Engineer: The target is a lipocalin/cytosolic fatty-acid binding domain-containing protein, with this sequence: MDKFYGSWTQESCDNVDAFLCALKIGFLLRTAAKTQTPTVEFSAEGDVITFKTMTTFKTDQVEFELGKEFAEKRLDGVMVQTTAVLQDDALVFHKEGDKPYTVTFSVKGEKLEVKYVIGNVVATRTLTKN

The starting design is a 69-residue minibinder: SPTPAQRREHAETARQAIYLADIVLRKAPLSDDQRRETERFRDRAADHPDAAYPQNSRLVDVVIRILKQ

Predicted complex (target, then binder):
């Protein structure tokens, strides 16, 4: 986890619109999100990891522990169970529900690469260490 | 019925929703129908800034969740 701690700002993304469409996210929501360049932060106190997202209009956060299932709202507002695990130096979120998907965070130098997989749809984001 | 604190919260959510809709209108390539839909959304939020409109909180909450990932 140590390599993930700190703050990261999004620099690029690919195929995120297709991922959002797979979750039935509408036009206004997808378009509004595309206008934003968020900063995210991983931090920890003991076993509890905090993942914070910061934008001009709002800040949000989630707390979790590795390997321990937790409830969260999916992008569309549906409550799902999620488990976060470290696998081969990547942080993998397994999100359950009627449309299960994974989000994989990998640190490569000063880059944080995020990979989204839902069914056959693959999307990515790249963030740079602040 | 909403309290004064709830009305202030609804107004803040409306301001956030208007902010997002305005950025979309200024920066995104939109069809005529998409532009009109976005303008109607923004105008409705602006007409009732202290009222609870689930559409305002939905826009704000979903956008931040998309960015959280």
């Amino acid at each position: 986890m140590d390599k993930f701690y700190g703050s990261w700002t999004q620099e690029s993304c690919d195929n995120v619109d297709a991922f959002l469409c797979a979750l039935k996210i509408g036009f206004l929501l997808r378009t509004a999100a595309k206008t934003q360049t968020p900063t995210v932060e991983f931090s920890a106190e003991g076993d509890v990891i905090t993942f914070k997202t910061m934008t001009t209009f709002k800040t949000d956060q989630v707390e979790f522990e590795l390997g321990k299932e937790f409830a969260e709202k999916r992008l569309d507002g549906v409550m799902v169970q999620t488990t976060a695990v470290l696998q081969d130096d990547a942080l993998v979120f397994h999100k359950e529900g009627d449309k299960p998907y994974t989000v994989t965070f990998s640190v490569k130098g000063e880059k944080l690469e995020v990979k989204y997989v839902i069914g056959n749809v693959v999307a990515t984001r790249t963030l740079t260490k602040n | 019925s909403p309290t004064p604190a709830q009305r202030r919260e609804h107004a803040e959510t409306a301001r956030q929703a208007i902010y997002l809709a305005d950025i979309v209108l200024r920066k995104a390539p939109l069809s005529d129908d998409q532009r009109r839909e976005t303008e109607r959304f923004r105008d409705r939020a602006a007409d009732h800034p202290d009222a609870a409109y689930p559409q305002n909180s939905r826009l704000v909450d979903v956008v931040i969740r998309i960015l959280k990932q």

How does it sit?

Analyst: Binder helix 3 runs past the target's helical residues I25, L29 and A33, and its end reaches strand residues including T53, Y116 and R125. Helix 1 lies against the target's T31, A32, T35 and loop residue F57, while helix 2 meets its F27 and L28. All structures and outcomes here are computed, with no experimental confirmation.

Engineer: The first round is K68S, in helix 3. The lysine rests against target F51 and T53 and forms a salt bridge with D60. Is the mutant predicted to bind worse than the start?

Analyst: No, it is predicted to bind better, and it becomes the running best. Serine gives up the salt bridge and hydrogen-bonds to target T53. A small polar group probably fits against these strands more easily than a long charged one.

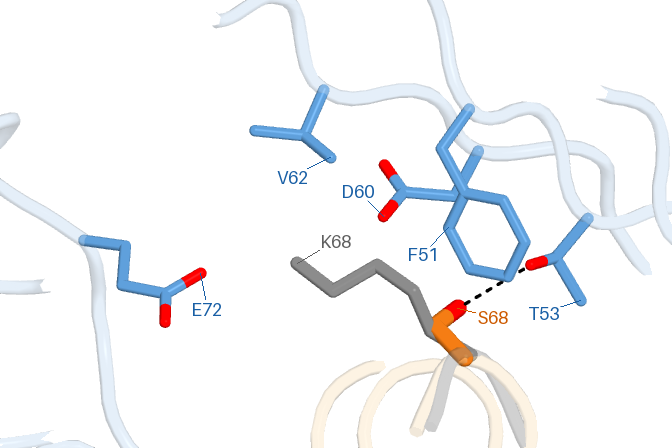
K68S, with the old side chain gray, the new one orange, and target F51, T53, D60, V62 and E72 blue. Throughout, dashed lines are the polar contacts of just the one model drawn; the text counts only contacts that most of the models share.

Engineer: Binder A46, in helix 2, has no stable contact with the target. Would A46R hurt the grip?

Analyst: No, predicted binding holds steady. Arginine finds no lasting partner either, which likely explains the indifference. The running best keeps alanine.

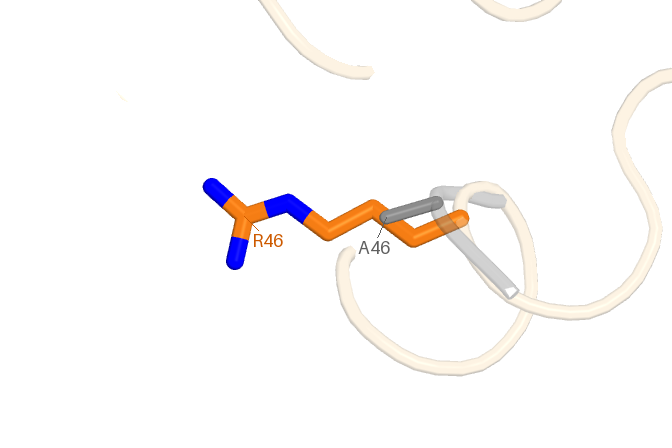
A46R, with no target residue near enough to draw.

Engineer: Binder L20, in helix 1, leans on target F57. Is L20F predicted to be the better binder?

Analyst: No, it is predicted to be far worse. The ring touches target Q36 and F57, but binder Q16 loses its hydrogen bond to the F57 backbone, and binder V60 and V63 lose their contact with F57. The added bulk seems to disturb the cluster around that loop.

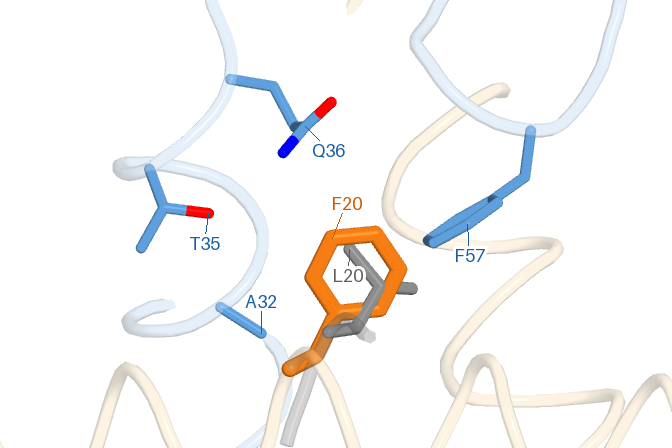
L20F beside target A32, T35, Q36 and F57.

Engineer: Binder V62, in helix 3, sits against target I25 and L29. Good or bad for binding: V62F?

Analyst: Very bad, by the prediction. Phenylalanine adds target L20 and L75, yet binder V63 and I64 come away from target F57, and binder Y19 from target T56. The ring may shift the helix, gaining contact on one side at the other's expense.

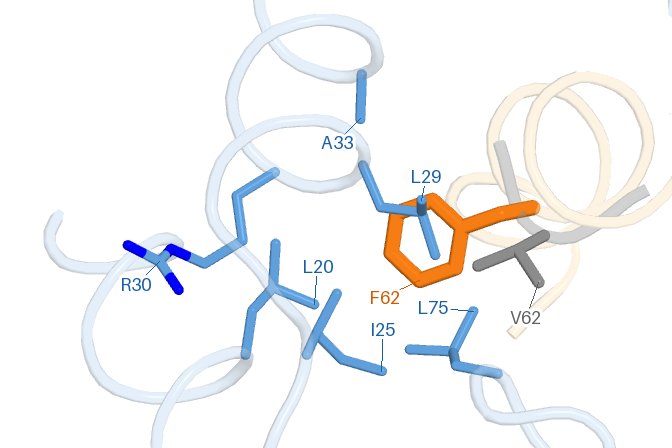
V62F among target L20, I25, L29, R30, A33 and L75.

Engineer: Binder E37, in helix 2, makes no consistent target contact. Does E37T leave us with a worse binder than the running best?

Analyst: No, modelled binding is about the same. Threonine only grazes target F27, apparently too lightly to matter, and the mutation is not kept.

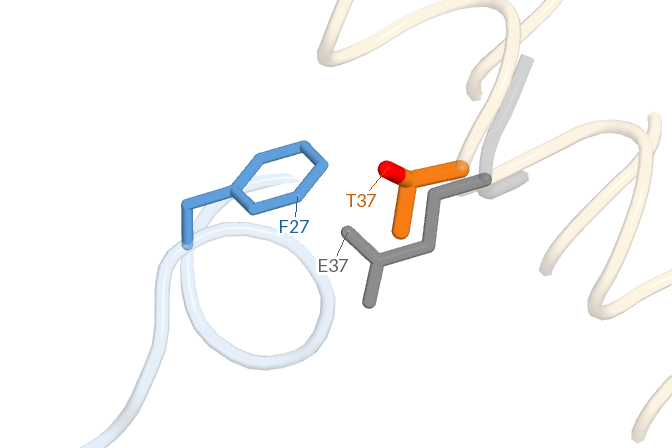
E37T near target F27.

Engineer: Binder I64, in helix 3, touches target F57, K58 and D60. Would I64E loosen the hold?

Analyst: Yes, it is expected to weaken binding. Glutamate lies against target T55 and K58 without forming a salt bridge. It leaves target F57, and binder Q16, Y19 and V63 also lose contacts with that loop. A negative charge near target D60 is plausibly a poor substitute for hydrophobic packing.

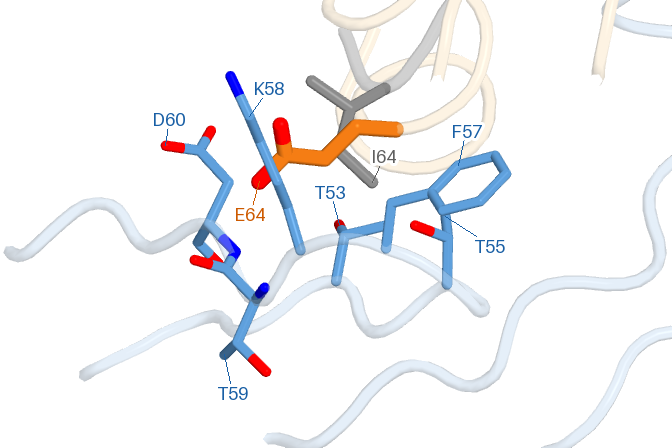
I64E with target T53, T55, F57, K58, T59 and D60.

Engineer: Binder Y19, in helix 1, lies against target T56 and F57. Is Y19K predicted to bind better?

Analyst: No, the prediction is worse. Lysine stays on target T56 and hydrogen-bonds to its backbone, but no longer touches F57. That bond probably cannot make up for the lost contact between aromatic rings.

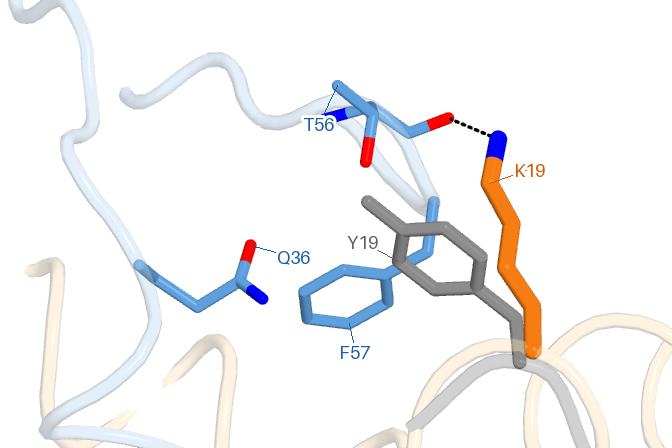
Y19K beside target Q36, T56 and F57.

Engineer: Binder L67, in helix 3, contacts target A33, Q36, P38 and F57, and its backbone hydrogen-bonds to target R125. Is L67V good or bad for binding?

Analyst: Bad, as computed. Valine keeps target A33, Q36 and P38 but loses F57 and the bond to R125. It may be too short to fill this space, and its branching next to the backbone suits a helix less well.

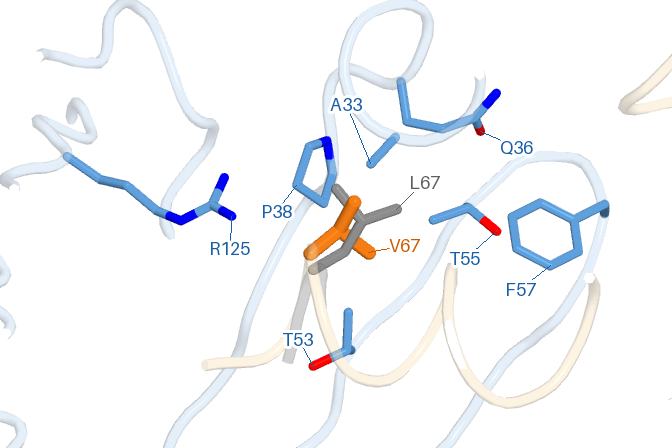
L67V among target A33, Q36, P38, F57 and R125.

Engineer: Binder R58, in helix 3, just brushes target L29. Is binding worse after R58Y?

Analyst: No, it is predicted to be much the same. Tyrosine settles against target L29, but that fuller contact brings no evident benefit. The running best still carries only K68S.

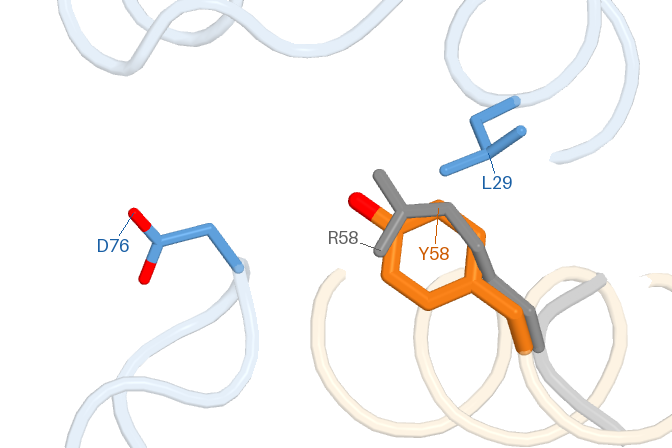
R58Y near target L29 and D76.

Engineer: Binder V24, in helix 1, nestles against target L28, T31 and A32. Would V24E hurt the grip?

Analyst: Yes, predicted binding is far weaker. There is no reliable placement for this binder, so its contacts cannot be described. A likely cause is the cost of stripping water from a charge pressed against a largely nonpolar helix face.

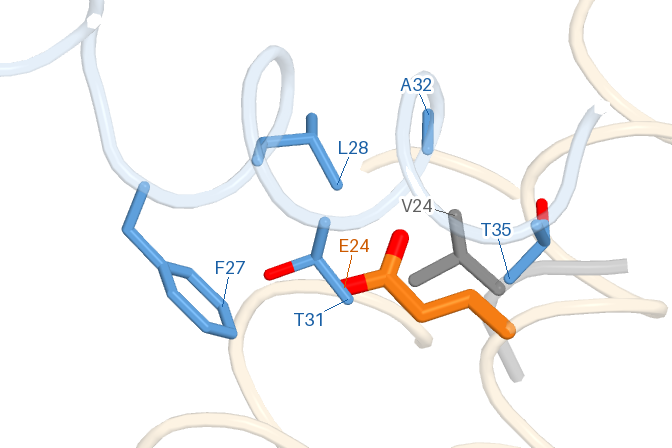
V24E with target F27, L28, T31, A32 and T35.

Engineer: Back to binder L67, with its contacts to target A33, Q36, P38, F57 and R125. Is L67F predicted to be the better binder?

Analyst: No, it is predicted to be comparable, so leucine stays. Phenylalanine keeps target Q36 and P38, reaches T53, and lies against R125 in place of the backbone hydrogen bond. Taken with valine, this suggests the position needs enough bulk but accepts different shapes.

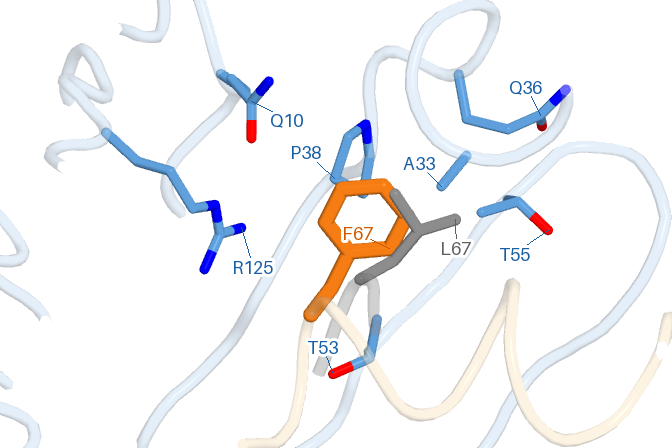
L67F among target Q10, A33, Q36, P38, T53, T55 and R125.

Engineer: Binder I23, in helix 1, rests on target T35. Good or bad for binding: I23S?

Analyst: Good, according to the prediction, and it joins K68S in the running best. Serine still touches target T35, and binder K27 now meets that threonine and hydrogen-bonds to its backbone. The smaller side chain may be making room for its neighbour a helical turn away.

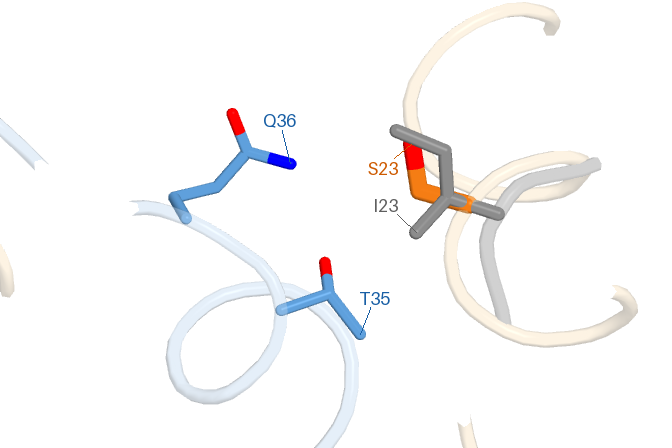
I23S beside target T35 and Q36.

Engineer: Binder L59, in helix 3, contacts target L29. Does L59Y bind worse than the new running best?

Analyst: No, computed binding is about level, and leucine stays. Tyrosine spans target L28, L29 and A32. Binder E37 gains contact with L28 while binder V24 and F41 lose it, so the changes may cancel.

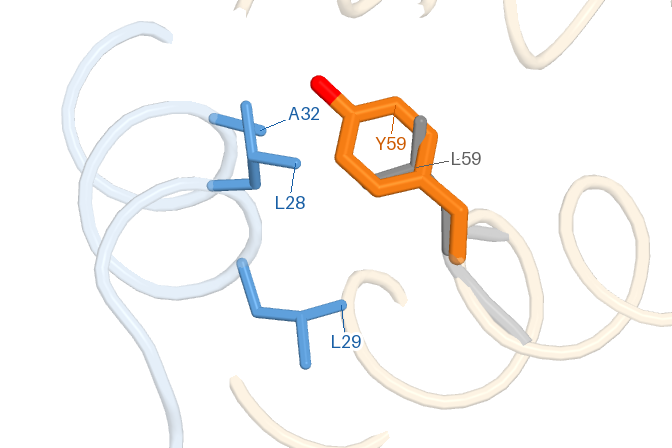
L59Y with target L28, L29 and A32.

Engineer: Binder Q34, in helix 2, lies against target F27. Would Q34E weaken the hold?

Analyst: No, binding is expected to hold steady. The similarly shaped glutamate also rests on target F27, suggesting that this contact tolerates the charge. The running best is unchanged.

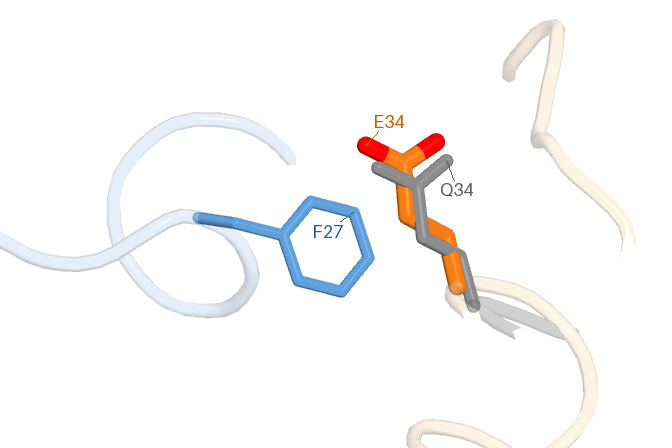
Q34E beside target F27.

Engineer: This round tries V62F with I23S now present. The binder's valine still touches target I25 and L29. Is the variant predicted to be better here?

Analyst: No, it is predicted to be worse, though the drop is smaller than before. The ring keeps target I25 and L29 and adds D76, while binder R65 loses its hydrogen bond to the backbone of target L75. The disturbances differ between the two rounds, but both suggest that the ring is too large.

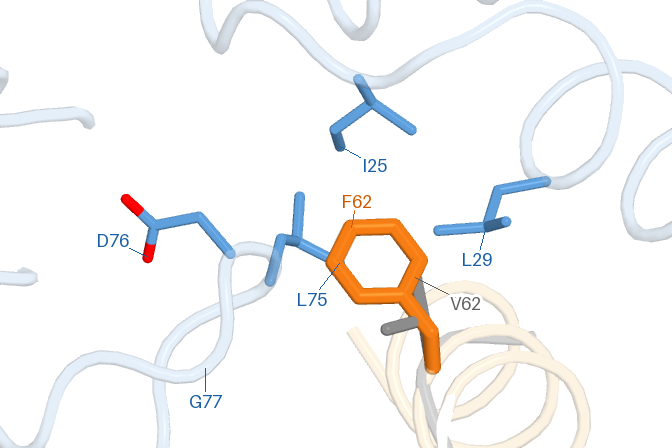
V62F among target I25, L29, L75, D76 and G77.

Engineer: Binder I66, in helix 3, touches target L20, A33 and L75, with a backbone hydrogen bond to target R125. Is I66F good or bad for binding?

Analyst: Good, as modelled, and it enters the running best. The ring keeps target L20 and L75 and also lies against V16, F19, Y116 and R125. Its backbone bond goes, as do binder D61's salt bridge to target K58 and binder R65's hydrogen bonds to the target backbone. Filling a roomy, partly aromatic pocket appears to outweigh those losses.

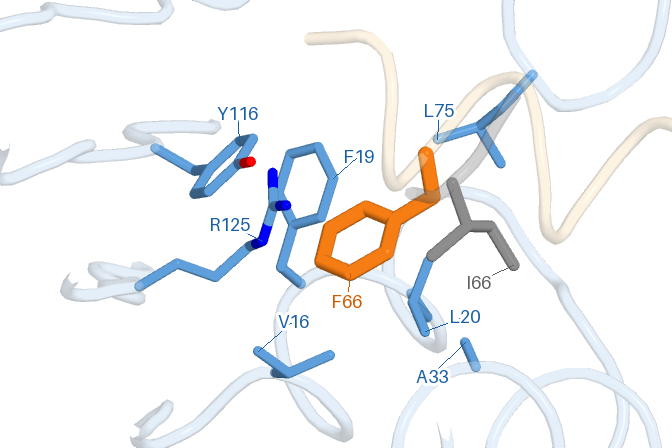
I66F among target V16, F19, L20, A33, L75, Y116 and R125.

Engineer: Binder L59 still rests on target L29. Is the design worse after L59M than the running best?

Analyst: No, predicted binding is about the same, and the mutation is not carried forward. Methionine touches target L28 as well as L29. As with tyrosine, covering more of this helix seems to add little.

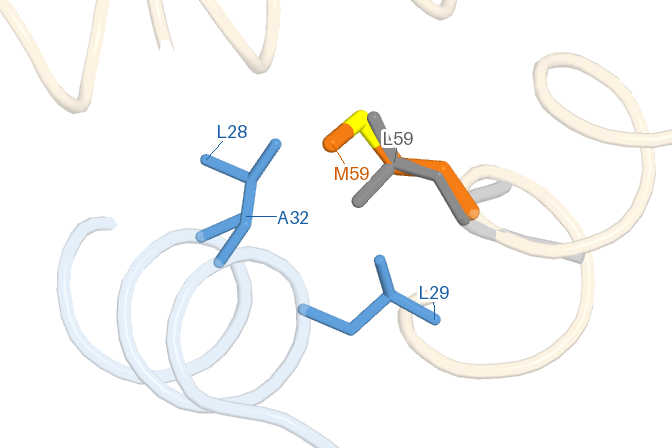
L59M with target L28, L29 and A32.

Engineer: Which design comes out best overall?

Analyst: The one carrying K68S, I23S and I66F. It is predicted to bind far better than the start, with a confidently modelled interface. Its sequence is: SPTPAQRREHAETARQAIYLADSVLRKAPLSDDQRRETERFRDRAADHPDAAYPQNSRLVDVVIRFLSQ

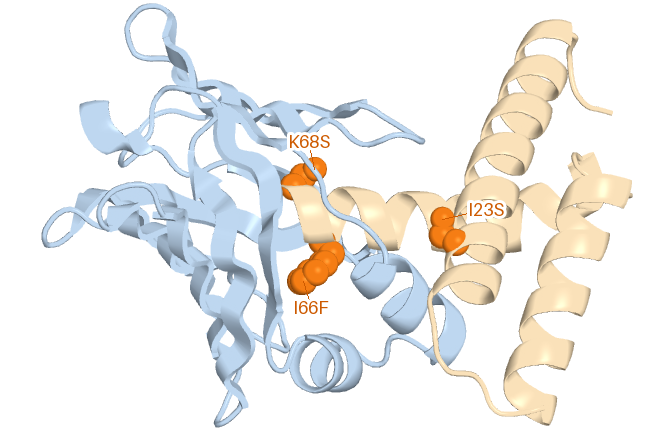
The whole final complex, with the target pale blue, the binder pale orange, and binder S23, F66 and S68 as orange spheres.

Engineer: So what does this target want from a binder?

Analyst: The predictions favor a helix 3 whose side chains are sized to each site. That means an aromatic ring at binder position 66 for the pocket around target F19 and Y116, leucine or phenylalanine at 67, and a small hydrogen-bonding residue at 68 facing target T53. They prefer compact valine at 62 and hydrophobic isoleucine at 64.

On binder helix 1, they favor tyrosine at 19 and leucine at 20 against target F57, valine at 24 against the target helix, and a small residue at 23, which may let binder K27 reach target T35. The mutations tried at binder positions 34, 37, 46, 58 and 59 make little predicted difference.

The predictions argue against phenylalanine at binder 20 or 62, glutamate at 24 or 64, lysine at 19 and valine at 67. Several of these cost contacts with target F57, so the packing around that loop looks worth preserving.